The target is ubiquitin-conjugating enzyme E2-17 kDa isoform X3.

Target sequence: MSTPARRRLMRDFKRLQEDPPTGVSGAPTDNNIMIWNAVIFGPHDTPFEDGTFKLTIEFTEEYPNKPPTVRFVSKMFHPNVYADGGICLDILQNRWSPTYDVSAILTSIQHLIYRSSITSLIIIIP

Starting nanobody, numbered sequentially along the chain like the target: EVQLVESGGGLVQAGGSLRLSCVASGIISNSNQMAWYRQPPGNERDWVATIFGEYILYADSVKGRFTVSRDNAKNTLYLQMNSLEPEDTATYYCWDKTRRIWGQGTLVTVSS

Folding the sequences together gives this model.
């Protein structure tokens, strides 16, 4: 039985097909719409253009009323990324809105991580 | 290296049907994110349909008229196109997003 959260995630997946944001990619796992894999690519013309930053997104049945949990797969040193891979980003916490979709989540994380004043300090630990 | 080859394009009258095939030279499984795109003459390439695991997605402009399917034993992706309209005229491309490879395309022309 499809739930409201699962139906919304299918719409989010469709939106990513129709209008993919630049420099990010995301899809559910092939057998569970509630667990997604995503990648943030380094932007062109920066020191990070060859970088690949992998993350997982776990949704609950309260999506989109509550945000998902987002974690980086690899450990990194960044002011807004915790040791466990969690992300300090206001739209994933107290400024969440049910109008945000997966595309908005990914682009927000991309912008947070690649701010020019901080990007030279990003270290990806394999 | 895996190659994708589309076939089944041609000239058809409005209201007609065509079935496109995309044959891969390597294995296509449910874990491959496969899609059809189309490029109308003089325009950019547009997404048509995606098939990936249990997920099947269609652009609004083709939903209800087009059906994507997959035969993994034959490494083949299909696009059944019914109730064709002149605006469906385009070169249709098969896309394996997992491998990031495109087919060569097959031309569909729908006459009024």
């Amino acid at each position: 039985m499809s739930t409201p959260a699962r139906r919304r995630l299918m719409r989010d997946f469709k939106r990513l097909q129709e209008d993919p944001p630049t420099g990010v990619s995301g899809a559910p796992t092939d057998n569970n719409i509630m667990i997604w894999n995503a990648v943030i690519f380094g932007p062109h013309d920066t020191p990070f253009e060859d970088g690949t930053f992998k993350l997982t997104i776990e949704f609950t049945e309260e999506y989109p009323n509550k945000p998902p949990t987002v974690r980086f797969v690899s450990k990194m040193f960044h002011p807004n990324v915790y040791a466990d891979g969690g992300i300090c980003l206001d739209i994933l916490q107290n400024r969440w809105s049910p109008t945000y979709d997966v595309s908005a989540i990914l682009t927000s994380i991309q912008h947070l991580i690649y701010r020019s004043s901080i990007t030279s300090l990003i270290i990806i630990i394999p | 290296e895996v190659q994708l080859v589309e076939s089944g394009g041609g000239l058809v009258q409005a209201g007609g049907s065509l079935r496109l095939s995309c044959v891969a030279s390597g294995i296509i499984s449910n874990s491959n994110q496969m899609a059809w795109y189309r490029q109308p003459p003089g325009n950019e390439r547009d997404w048509v349909a995606t098939i990936f695991g249990e997920y099947i997605l269609y652009a609004d402009s083709v939903k209800g008229r087009f059906t994507v399917s997959r035969d993994n034993a034959k490494n083949t992706l299909y696009l059944q196109m019914n109730s064709l309209e002149p605006e469906d005229t385009a070169t249709y491309y098969c896309w394996d997003k997992t491998r990031r490879i495109w087919g060569q395309g097959t031309l569909v022309t729908v006459s009024s």

Every structure and binding outcome described here is computed rather than measured.

## Variant 1: Y55M

Set against the starting design, the Y55M variant is predicted to bind far less well. Binder Y55, in CDR2, lies against target M10, F13, P28, T29, D30 and I33 and hydrogen bonds to the backbone of T29, N32 and I33. With methionine, no reliable binding pose emerges. The loss of both ring and hydroxyl probably removes an anchor.

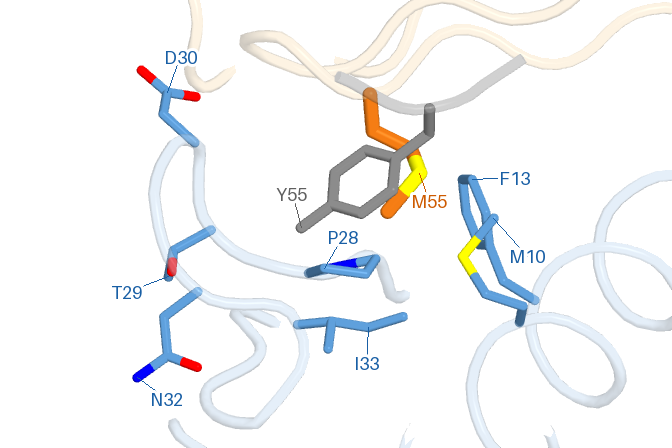
Y55M beside target M10, F13, P28, T29 and I33, with the old side chain gray, the new one orange and target residues blue. Only one of the repeated predictions is pictured each time, with dashes for its possible hydrogen bonds; the text follows the consensus of the predictions, so the two can differ.

## Variant 2: L57N

The L57N variant shows sharply reduced predicted binding. Binder L57, in CDR2, rests on F13 and Q17 of the target helix, whereas the variant cannot be placed with confidence. Asparagine is similar in size but polar, and likely a poor partner for the target's phenyl ring.

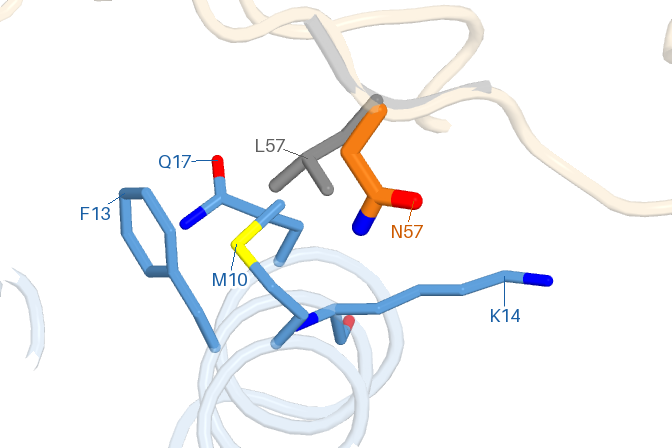
L57N, laid onto the earlier pose, near target F13, K14 and Q17.

## Variant 3: K97S

The computed verdict on K97S is greatly reduced binding. Binder K97, in CDR3, only grazes target S25, yet the serine variant has no dependable pose. So slight a contact does not explain the loss.

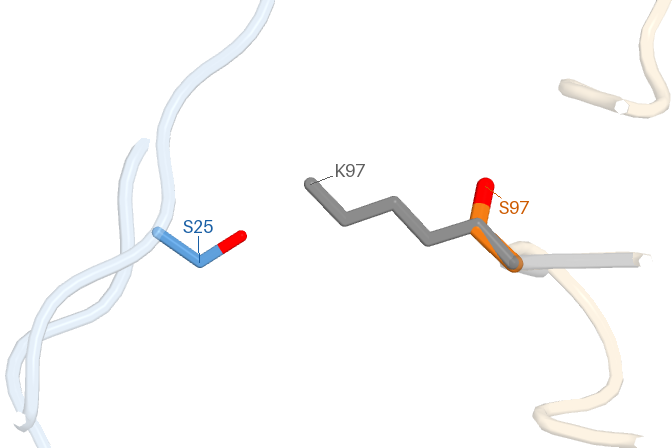
K97S, laid onto the earlier pose, near target S25.

## Variant 4: L57F

When L57F is introduced, predicted binding is much weakened. No credible complex replaces the one in which leucine meets target F13 and Q17. Since asparagine also fares badly, the site appears to need leucine's shape as well as its nonpolar character.

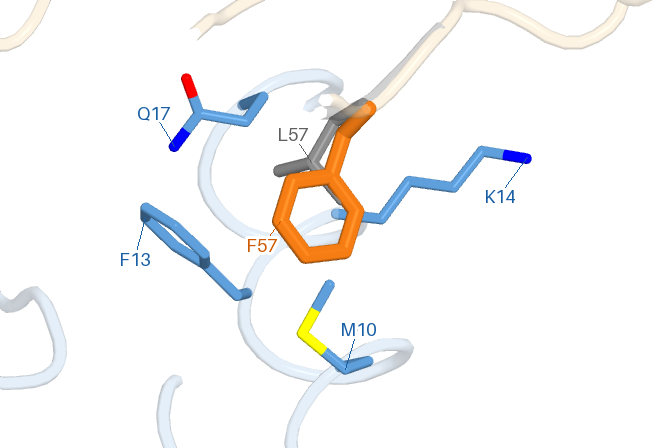
L57F, laid onto the earlier pose, near target F13, K14 and Q17.

## Variant 5: G53R

Predicted affinity for the G53R variant drops steeply. Binder G53, in CDR2, sits at the edge of target D30. Arginine could in principle pair with that aspartate, but the variant's placement is uncertain, so a nearby opposite charge does not seem to be enough.

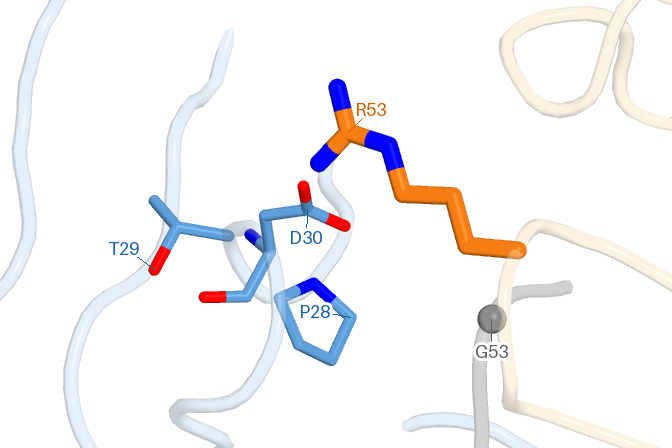
G53R beside target P28, T29 and D30.

## Variant 6: Q33F

Variant Q33F has far lower predicted affinity than the running best. Binder Q33, in CDR1, lightly touches target F13, Q17 and A27, and phenylalanine leaves the pose unresolved. A rigid ring may crowd this spot, though such faint contacts offer little evidence.

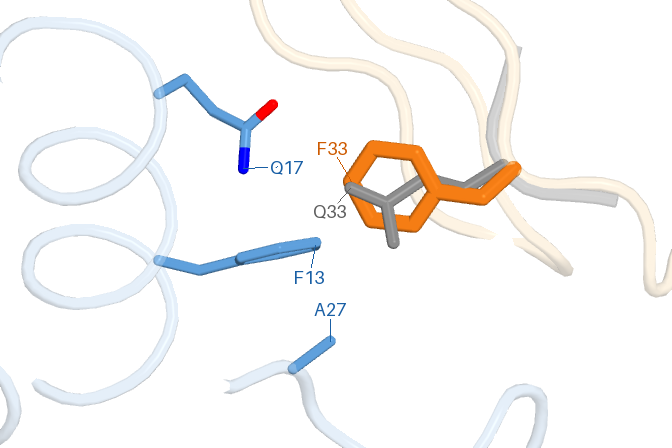
Q33F, laid onto the earlier pose, near target F13, Q17 and A27.

## Variant 7: Q33W+F52H

Compared with the running best, Q33W+F52H is predicted to be markedly inferior. Tryptophan adds bulk at binder position 33, while histidine puts a more polar ring where F52, in CDR2, contacts target F13 and D30. No trustworthy pose results, and either edit could be responsible.

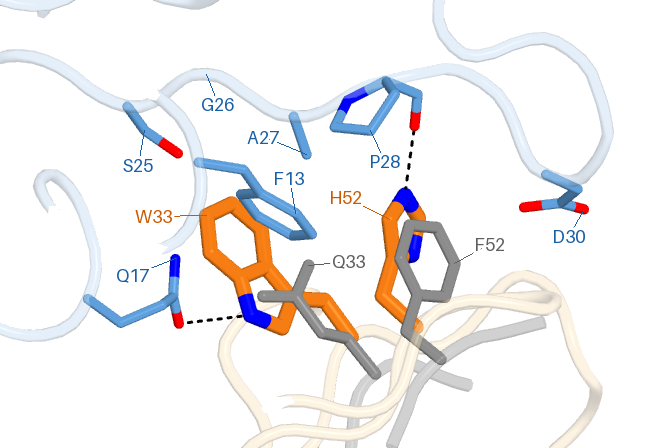
Q33W+F52H beside target F13, Q17, A27, P28 and D30.

## Variant 8: F52M

The F52M variant shows a large fall in predicted binding. The phenylalanine's contacts with target F13 and D30 give way to an ill-defined complex. Methionine is nonpolar too, but its flexible, unbranched chain may form a less firm surface against F13. The starting design remains the running best.

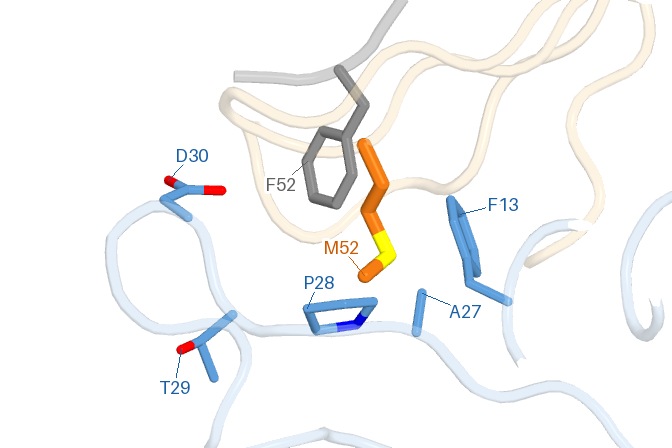
F52M beside target F13, A27, P28 and D30.

## Variant 9: G53Y

The computed verdict on G53Y is improved binding. Where glycine scarcely reached target D30, tyrosine packs against it. Binder F52 and Y55 both give up contact with D30, and F52 now meets target A27. A broad, uncharged ring appears to cover this loop residue in a way that neither glycine nor arginine does. G53Y is carried forward.

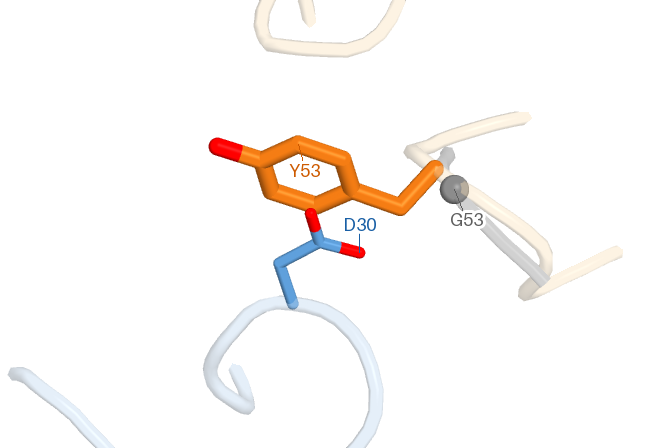
G53Y beside target D30.

## Variant 10: F52I+K97R

When F52I+K97R is introduced into the running best, predicted binding improves. Isoleucine keeps the phenylalanine's contacts with target F13 and A27. Binder R97 brushes target Q17 and S25, where K97 had no steady contact in the running best. Binder Y53 also extends onto target T29, while Y55 stops packing against I33.

A compact, branched side chain at 52 may let the loop settle more closely, or arginine's reach may help, but neither edit can be credited alone. Both are carried forward.

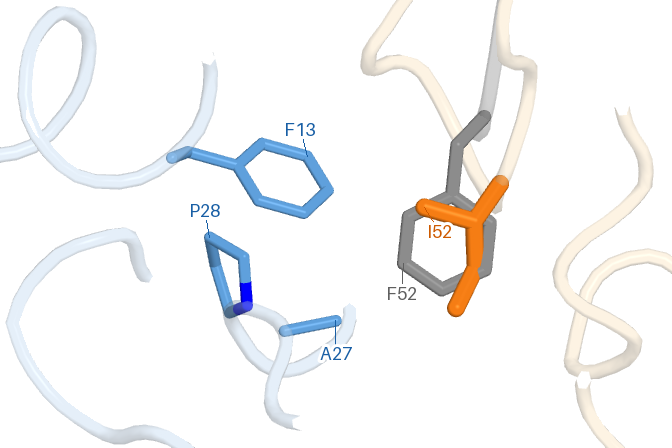
F52I beside target F13, A27 and P28.

## Variant 11: T50Q

Predicted affinity for the T50Q variant goes down sharply. Binder T50, in CDR2, both touches and hydrogen bonds to target Q17, and the glutamine variant finds no convincing pose. Glutamine can also form hydrogen bonds, but is probably too long for the spacing that threonine fits.

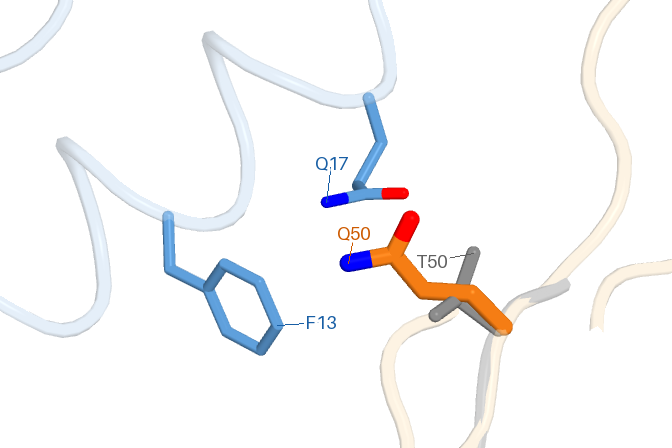
T50Q, laid onto the earlier pose, near target F13 and Q17.

## Variant 12: Q33G+T50A

Variant Q33G+T50A falls far below the running best in predicted affinity. In the running best, binder Q33 and T50 each hydrogen bond to target Q17. Glycine and alanine have no polar side chain to offer, and the pose becomes unreliable. This suggests that Q17 needs polar partners, without separating the two edits.

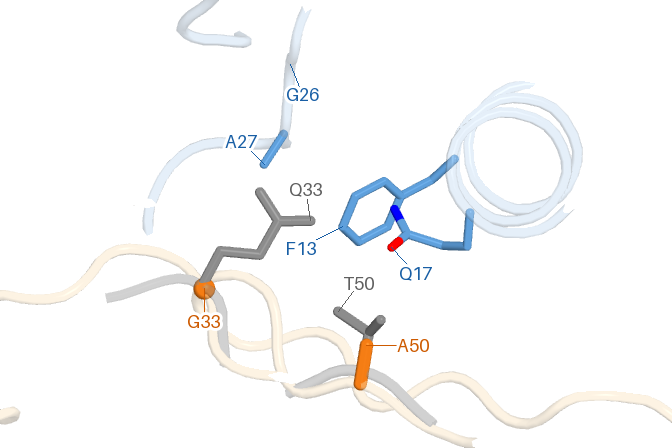
Q33G+T50A, laid onto the earlier pose, near target F13, Q17 and A27.

## Variant 13: Y55L

Against the running best, the Y55L variant is predicted to be far inferior. Binder Y55 here lies on target F13 and P28 and still hydrogen bonds to the backbone of T29, N32 and I33. Leucine, like methionine, yields no secure pose, presumably because a purely nonpolar side chain cannot satisfy that backbone.

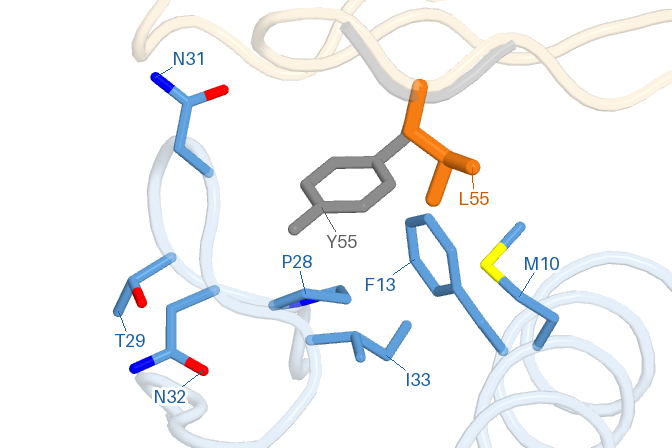
Y55L, laid onto the earlier pose, near target F13, P28, T29, N32 and I33.

## Variant 14: Y53L+Y55N

The Y53L+Y55N variant shows severely reduced predicted binding. It removes the binder ring covering target T29 and D30 along with the one on F13 and P28, and cannot be positioned reliably. Asparagine is probably too short to stand in for Y55. That position's sensitivity could account for the whole loss, so the effect of Y53L is unknown.

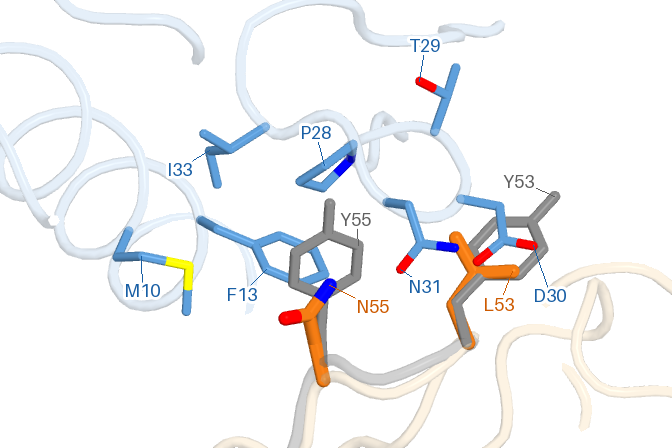
Y53L+Y55N, laid onto the earlier pose, near target F13, P28, T29 and D30.

## Variant 15: L57Y

The computed verdict on L57Y is much weaker binding. Binder L57 now nestles against target F13, K14 and Q17, and tyrosine leaves the complex poorly defined. Together with L57F, this suggests that an aromatic ring is too large for this patch of helix.

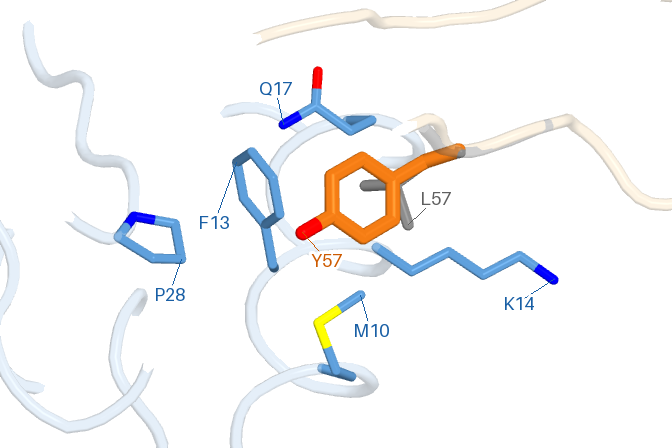
L57Y, laid onto the earlier pose, near target F13, K14 and Q17.

## Variant 16: Y53R

When Y53R is introduced, predicted binding is greatly weakened. The tyrosine's packing on target T29 and D30 is not replaced by any well-supported arrangement. Arginine thus fares badly here in both backgrounds, suggesting that a flat ring suits this surface better than a flexible cation.

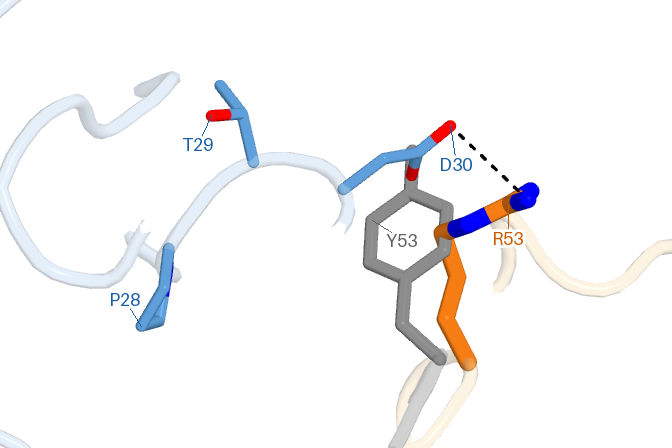
Y53R beside target P28, T29 and D30.

## Variant 17: Y55H

Predicted affinity for the Y55H variant goes down substantially. Histidine keeps the contact with target P28 and the hydrogen bond to the T29 backbone, but loses F13 and the backbone bonds to N32 and I33. A polar ring preserves part of the arrangement, but apparently lacks tyrosine's reach.

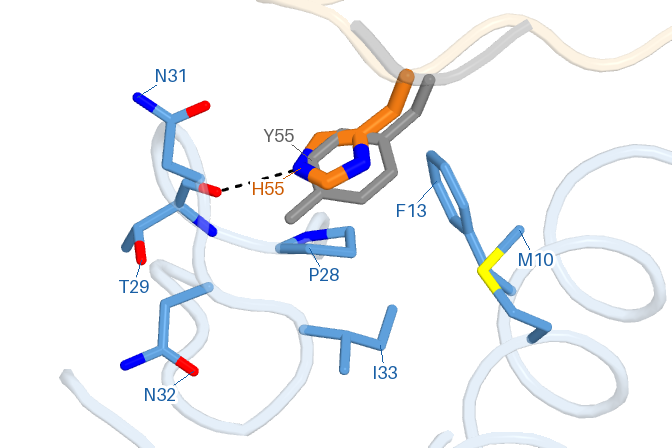
Y55H beside target F13, P28, T29, N32 and I33.

## Variant 18: Y58Q+R100M

Variant Y58Q+R100M has lower predicted affinity than the running best. Binder position 58, in CDR2, only skims target K14 with either side chain, and methionine rests on target F41 as R100 does from CDR3. Binder R97 even gains a hydrogen bond to the backbone of target V24. These contacts do not explain the decline, and neither edit is isolated.

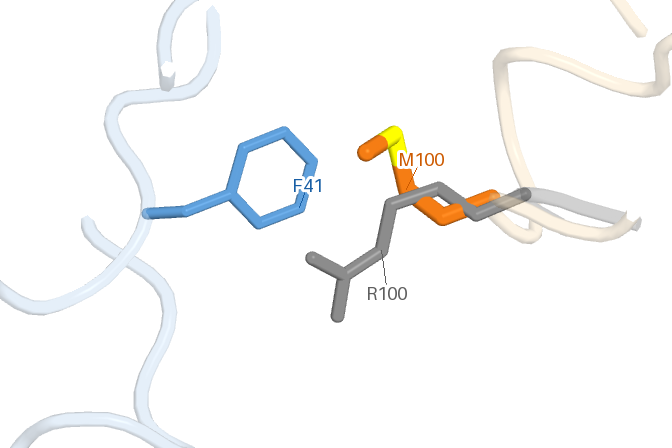
R100M beside target F41.

## Best design and target preferences

The best design overall carries F52I+G53Y+K97R. It is predicted to bind far better than the starting nanobody, with a confidently modelled interface.

Final sequence: EVQLVESGGGLVQAGGSLRLSCVASGIISNSNQMAWYRQPPGNERDWVATIIYEYILYADSVKGRFTVSRDNAKNTLYLQMNSLEPEDTATYYCWDRTRRIWGQGTLVTVSS

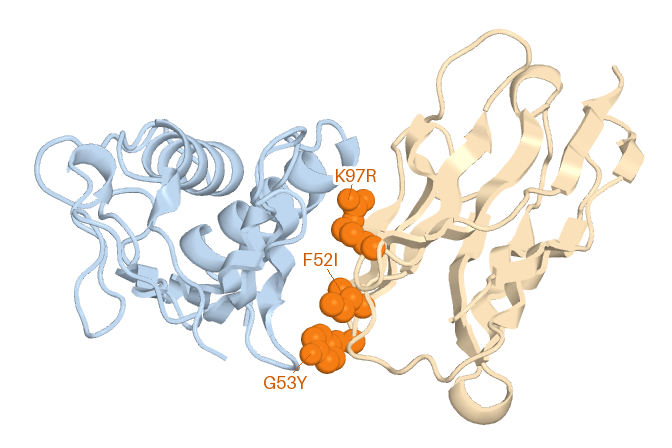
The whole final complex, with the target pale blue, the binder pale orange and the side chains that differ from the start as orange spheres.

The predictions favor an interface carried mainly by CDR2. Tyrosine is preferred at binder position 55, where it spans target F13 and P28 and hydrogen bonds to the backbone of T29, N32 and I33. Tyrosine also suits position 53, over target T29 and D30. Around target F13, the favored side chains are nonpolar and well fitted: leucine at 57, and isoleucine or phenylalanine at 52. Target Q17 appears to want polar partners of the right length, supplied by binder Q33 and T50.

At the margins, binder W47 lies on target K14, Q17 and E18, D60 forms a salt bridge with K14, and E54 hydrogen bonds to the N31 backbone. None is edited, so their importance is untested, as is the cost of placing binder E54 and D60 near the like charges of target D30 and E18. In CDR3, the predictions favor a long basic residue at 97, though contacts do not show why, and R100 covers target F41.

The predictions argue against shorter or purely nonpolar replacements for Y55, aromatic rings or asparagine at 57, arginine at 53, methionine at 52 and serine at 97. They also disfavor a bulky ring at 33, a longer side chain at 50, and stripping target Q17 of its hydrogen-bonding partners.